# Mutating a nanobody against an Sm domain-containing protein

Our target was an Sm domain-containing protein from Tubulinosematidae: MPATNIFESFINKEISVKTQDTMYYGKLISIDGYLNCILENSTIVFNNNELKEDVLFIKGASIDHISIK

We started from this nanobody, with residues numbered sequentially along each chain: QVQLQESGGGLVQPGGSLRLSCAASGRNFSGYAMSWFRQAPGKEREFVAVAISEGGPRFYADSVQGRFTVSRDDAKNTVYLQMNSLKPEDTAVYYCAIAKLSGGSLTVEYWGQGTQVTVSA

In silico complex, binder last:
């Protein structure tokens, strides 16, 4: 089987990121070796609040799970 | 010599559950990510889930998020996939895969033999 880079299936895709109390939605632009993520055109959801950001940094240590569309 | 052996596949009705296991041997993989892919007939192999480390984050394909849970037991050199609320679309051969995280890339280095999961009424 050819080599497969799992993160390539996530790059430039709409993803969701779950941390302890917060969901993040946006396009994954980059992810580094510490799992720090940069999202573009993001929505941040916690409690009943929703916030939009053009560019968002998520610290890898805070991530519970990520899902790709 | 590295070997990955999947087990736990089978035939199940829609709405049912299965738990897959993949036991690795030949070396310790606690420093590696452990993952699952699947391939339905006539389709390309697709990513399902990965556990970066025993206590680290989990990544899922959107099609399985909320229904499947990946876990691992590094003492047993084993990765698991709990599959709940199974649908006919989940029918595929499921492969475990061991990957190395380096420099922002998560590259598969070892593939298992596959176990068949069939979801049919």
């Amino acid at each position: 089987m050819p080599a497969t880079n799992i993160f390539e299936s996530f790059i430039n895709k709409e993803i969701s990121v779950k941390t302890q109390d917060t969901m993040y939605y946006g396009k994954l632009i980059s992810i580094d070796g510490y799992l720090n993520c940069i999202l573009e055109n993001s929505t941040i959801v916690f409690n009943n609040n929703e916030l939009k950001e053009d560019v968002l940094f998520i610290k890898g240590a805070s991530i519970d799970h990520i899902s790709i569309k | 010599q590295v070997q990955l052996q999947e087990s736990g596949g089978g035939l199940v009705q829609p709405g049912g559950s299965l738990r897959l296991s993949c036991a690795a041997s030949g070396r310790n993989f606690s420093g590696y990510a452990m993952s699952w892919f699947r391939q339905a007939p006539g389709k390309e192999r697709e990513f399902v889930a990965v556990a970066i480390s025993e206590g680290g984050p989990r990544f899922y394909a959107d099609s399985v998020q909320g229904r499947f849970t990946v876990s691992r037991d590094d003492a047993k050199n084993t990765v698991y996939l709990q599959m709940n609320s199974l649908k006919p679309e989940d029918t595929a051969v499921y492969y475990c895969a061991i990957a190395k995280l380096s420099g922002g890339s998560l590259t598969v280095e070892y593939w298992g033999q596959g176990t068949q999961v069939t979801v049919s009424a």

All the structures and binding effects here came from computational prediction, and none was measured in a laboratory.

## Gly104→Phe/Leu106→Tyr

In predicted binding, the Gly104→Phe/Leu106→Tyr design was impaired relative to the starting nanobody, our first baseline. In the binder's CDR3, Gly104 had only grazed the target, while Leu106 had rested against target Ile6 and Phe7 and made hydrogen bonds from its backbone to Asn5 and Ile6. The double mutant could not be placed reliably, and neither ring could be blamed alone.

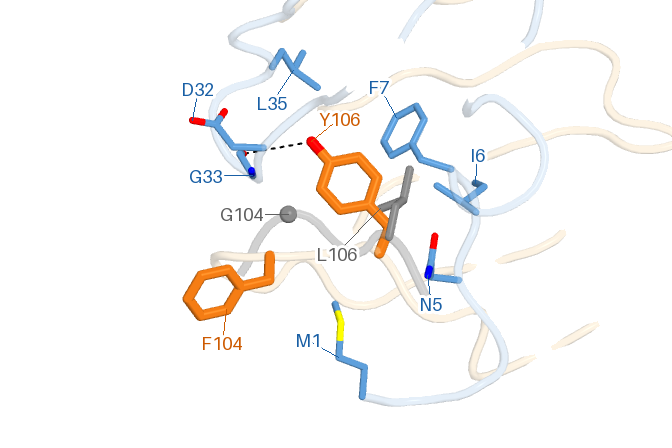
Gly104→Phe/Leu106→Tyr near target Ile6, Phe7 and Asp32, with old side chains in gray, new ones in orange and target residues in blue. Throughout, dashed lines are the polar contacts of just the one model drawn; the text follows the consensus of the predictions, so the two can differ.

## Leu106→Phe

On its own, Leu106→Phe seemed to hurt predicted binding. No dependable arrangement of the complex emerged, so we could only suspect that a rigid ring fitted beside target Ile6 and Phe7 less well than leucine.

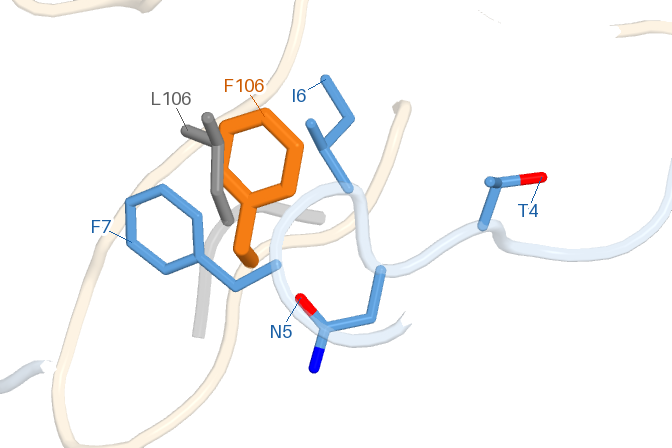
Leu106→Phe laid onto the earlier design's pose, with target Asn5, Ile6 and Phe7.

## Leu106→Met

When Leu106→Met was modeled, the complex was destabilized. Methionine is hydrophobic and flexible, so greasiness alone was apparently not enough for target Ile6 and Phe7, although the new contacts remained uncertain.

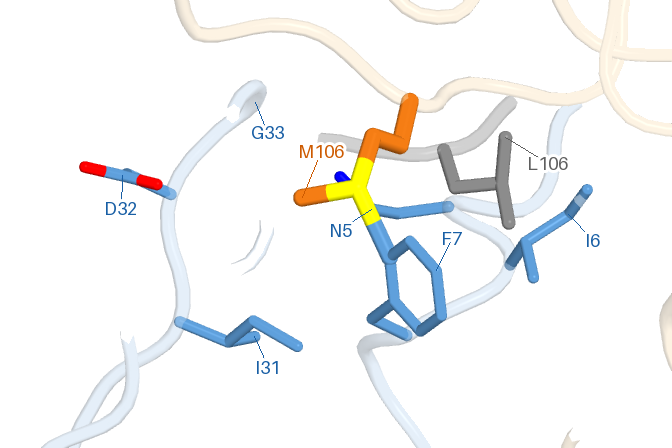
Leu106→Met beside target Asn5, Ile6 and Phe7.

## Pro57→Gly

With Pro57→Gly, predicted binding went down. This CDR2 proline had leaned on target Leu35 and Ile63, whereas the glycine design found no convincing placement. Losing the ring may have cost both packing and loop stiffness.

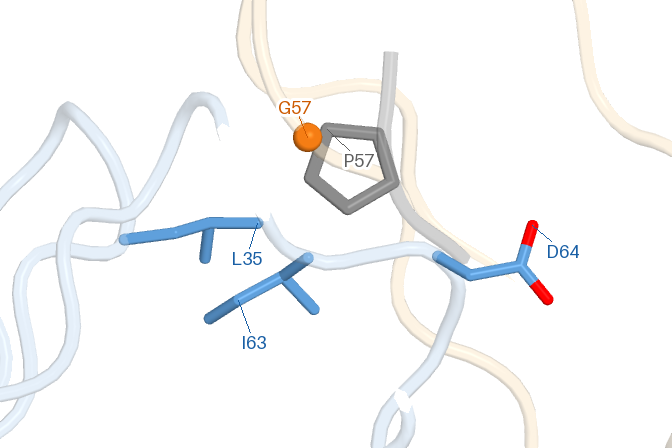
Pro57→Gly with target Leu35, Ile63 and Asp64.

## Ile52→Phe

Applied to the baseline, Ile52→Phe disfavored computed binding. Ile52, also in CDR2, had touched target Leu35. Perhaps phenylalanine was too bulky there, but the modeled complex was too uncertain to tell us.

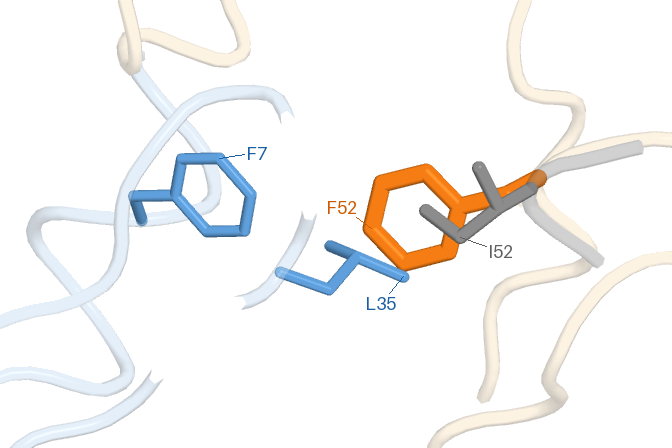
Ile52→Phe near target Phe7 and Leu35.

## Ser35→Phe/Gly104→Met

As for binding, the Ser35→Phe/Gly104→Met design was predicted to be impaired. Ser35 in CDR1 had just brushed target Ile6, and binder Gly104 had skimmed target Phe7 and Ile31 through Gly33. Either larger side chain might have caused crowding, but we had no trustworthy geometry to check.

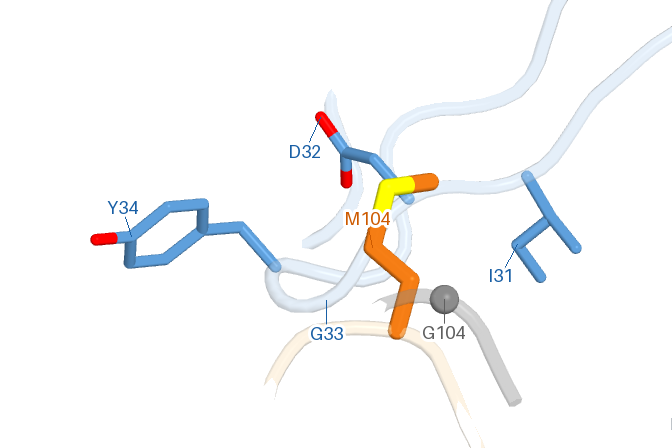
Gly104→Met laid onto the earlier design's pose, with target Ile31, Asp32, Gly33 and Tyr34.

## Arg58→Gln

The prediction for Arg58→Gln was that it hurt binding. Arg58 in CDR2 had paired its backbone with those of target Asp64 and Ile66. Glutamine could in principle do the same, so the lost positive charge near Asp64 was a possible cause, though the mutant's position was unresolved.

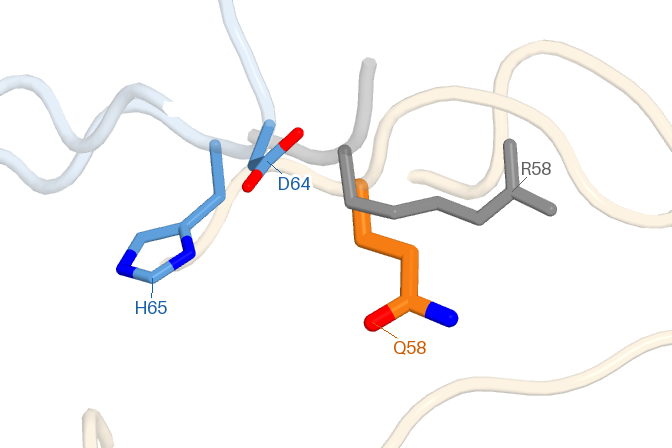
Arg58→Gln beside target Asp64 and His65.

## Leu106→Ile

Modeling Leu106→Ile destabilized the complex and left its arrangement in doubt, so the starting nanobody remained our baseline. Even an isomer had failed to replace leucine. Together with phenylalanine and methionine, this suggested that shape mattered against target Ile6 and Phe7.

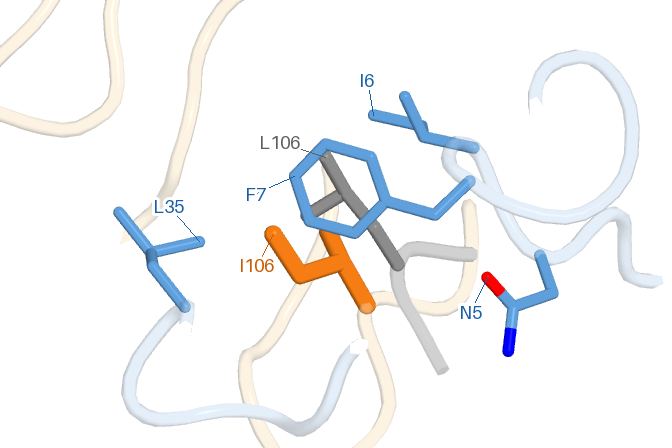
Leu106→Ile with target Asn5, Ile6, Phe7 and Leu35.

## Phe59→Val

With Phe59→Val, predicted binding went up sharply, and this became the baseline. In CDR2, phenylalanine had contacted target Phe7, Phe10, Ile31 and Ile66. Valine kept Phe10 and Ile66, gave up the other two and reached Ile68.

Elsewhere, binder Asp62 lost its packing against target Ile68, and binder Leu106 its hydrogen bond to target Asn5. A plausible reading was that the compact side chain seated the nanobody on this hydrophobic patch well enough to outweigh those losses.

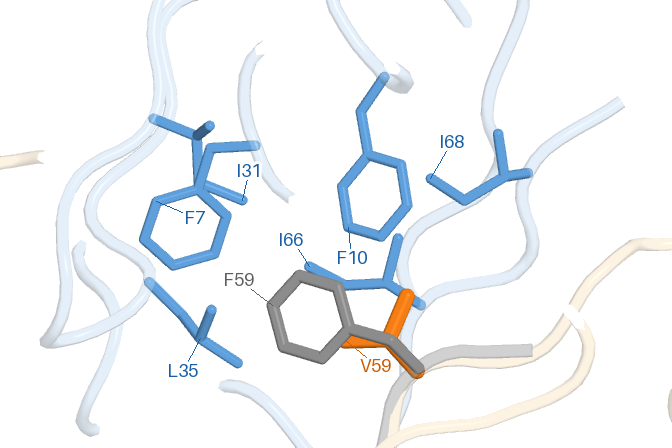
Phe59→Val among target Phe7, Phe10, Ile31, Ile66 and Ile68.

## Arg58→Lys

Applied to that baseline, Arg58→Lys favored predicted binding and was carried forward. In the Val59 design, arginine's backbone had bonded only to target Ile66; with lysine, the bond to Asp64 returned. Unlike glutamine, lysine preserved the positive charge, and its smaller tip may have let the backbones align better than arginine did.

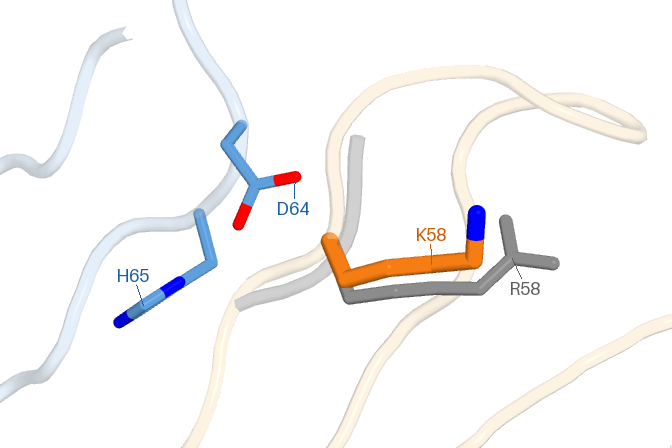
Arg58→Lys beside target Asp64 and His65.

## Thr107→His

Binding-wise, the Thr107→His design was impaired in the prediction, and we kept threonine. This CDR3 residue had lightly touched target Thr4 and Asn5, while histidine settled against Asn5. That closer contact did not explain the decline.

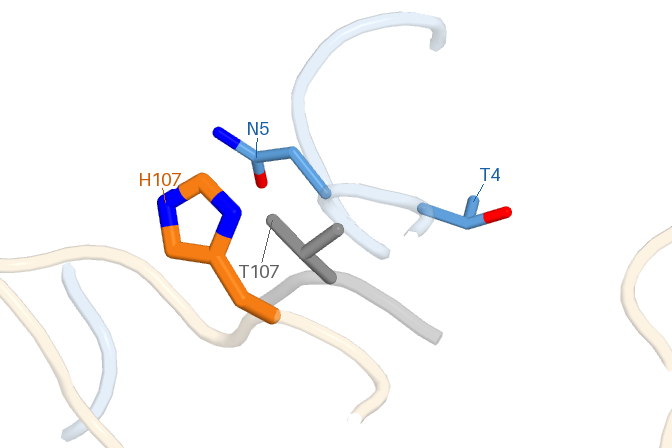
Thr107→His near target Thr4 and Asn5.

## Ala33→Gly/Gly104→Ser

Ala33→Gly/Gly104→Ser seemed to help computed binding, and both mutations joined the baseline. Position 33 in CDR1 made no lasting contact before or after, while position 104 went from glancing contacts to packing against target Asp32. A small polar side chain could suit that acidic neighbor, but neither mutation was tested alone, so the credit belonged to the pair.

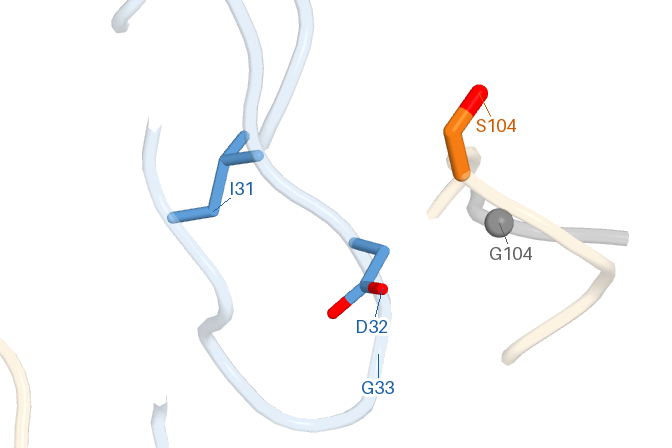
Gly104→Ser with target Ile31, Asp32 and Gly33.

## Pro57→Val

When Pro57→Val was modeled, the complex was destabilized, so proline stayed. Valine still met target Leu35 and Ile63, but next door, binder Lys58 lost its backbone hydrogen bond to target Asp64. Since glycine had also fared worse, proline's constrained backbone may have helped hold this segment in position.

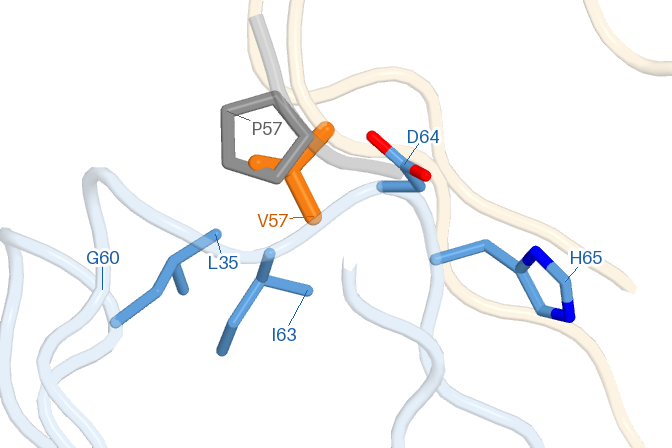
Pro57→Val near target Leu35, Ile63 and Asp64.

## Gly103→Pro/Leu106→Phe

With Gly103→Pro/Leu106→Phe, predicted binding fell steeply, and the baseline stood. In CDR3, Gly103 had grazed target Gly33; proline lay against Tyr34, while Phe106 kept leucine's contacts. New hydrogen bonds even linked binder Asp62 to target Ser67 and binder Ser102 to target Gly33.

However, binder Ile52 and Leu101 both lost their hold on target Phe7, which may have cost more than the new bonds supplied. Leu106→Phe had been unfavorable alone, but its share of this larger drop was unknown.

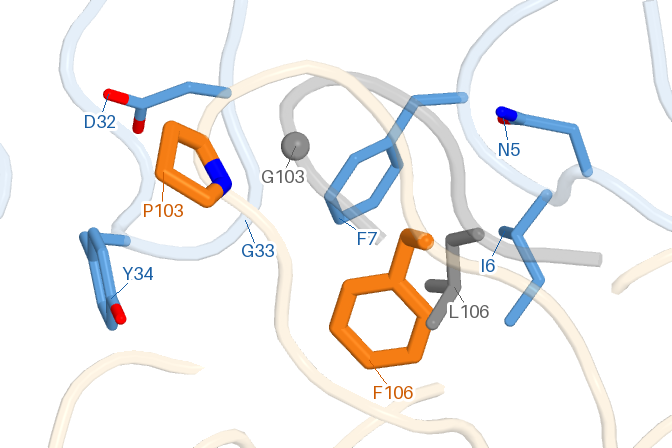
Gly103→Pro/Leu106→Phe with target Ile6, Phe7, Gly33 and Tyr34.

## Ser35→Ile/Thr107→Ser

Applied to the baseline, Ser35→Ile/Thr107→Ser was roughly neutral for predicted binding and was not kept. Both positions stayed at the margins, 35 near target Ile6 and 107 near target Ala3 through Asn5. Binder Leu106 regained its hydrogen bond to Asn5, while binder Phe37, Phe47 and Asp62 lost packing against target Thr4, Ile6 and Lys69, respectively. These shifts may have canceled out.

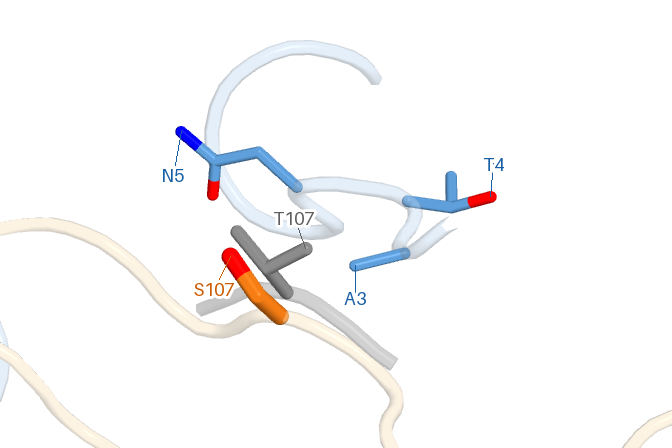
Thr107→Ser beside target Ala3, Thr4 and Asn5.

## Val59→Leu

In predicted binding, the Val59→Leu design was severely impaired, so valine stayed. Leucine retained target Phe10 and Ile66 but traded Ile68 for Phe7 and Leu35. Binder Ile52 came away from Phe7, although binder Leu106 recovered its bond to target Asn5. Like the original phenylalanine, leucine reached Phe7 and missed Ile68, suggesting that longer side chains sat less comfortably here.

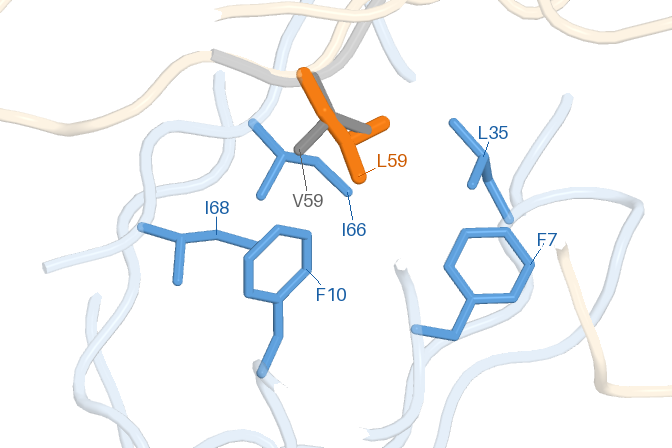
Val59→Leu among target Phe7, Phe10, Leu35, Ile66 and Ile68.

## Ala33→Gly/Arg58→Lys/Phe59→Val/Gly104→Ser

The best design carried these four mutations, had a confidently modeled interface and was predicted to bind far better than the start: QVQLQESGGGLVQPGGSLRLSCAASGRNFSGYGMSWFRQAPGKEREFVAVAISEGGPKVYADSVQGRFTVSRDDAKNTVYLQMNSLKPEDTAVYYCAIAKLSGSSLTVEYWGQGTQVTVSA

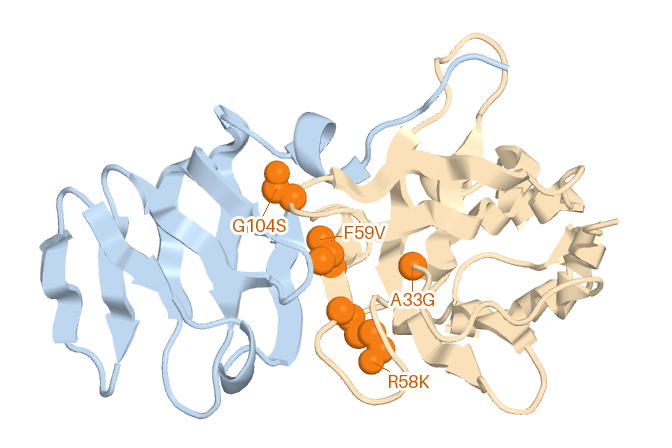
The whole final complex, with the target in pale blue, the binder in pale orange and side chains that differ from the start as orange spheres.

So what did this target want from a binder? First, the predictions favored backbone pairing in two places. Binder Lys58, Tyr60 and Asp62 ran along target Asp64, Ile66 and Ile68, apparently helped by a rigid proline at 57 and a positive residue, preferably lysine, at 58. Binder Leu106 and Val108 paired with target Ile6 and Thr4, with binder Ser105 hydrogen-bonding to Asn5 alongside.

Second, they favored closely fitted hydrophobic side chains. Binder Val59 met target Phe10, Ile66 and Ile68; binder Ile52, Leu101 and Leu106 gathered around target Phe7; and framework Phe37 and Phe47 covered target Ile6. The binder's small Gly33 and Ser104 were favored as a pair.

The predictions argued against longer side chains at binder position 59, phenylalanine at 52, glutamine at 58, histidine at 107 and every replacement tried for Pro57 or Leu106. Extra hydrogen bonds were no guarantee of progress, since both steep declines gained them while losing some existing packing around target Phe7.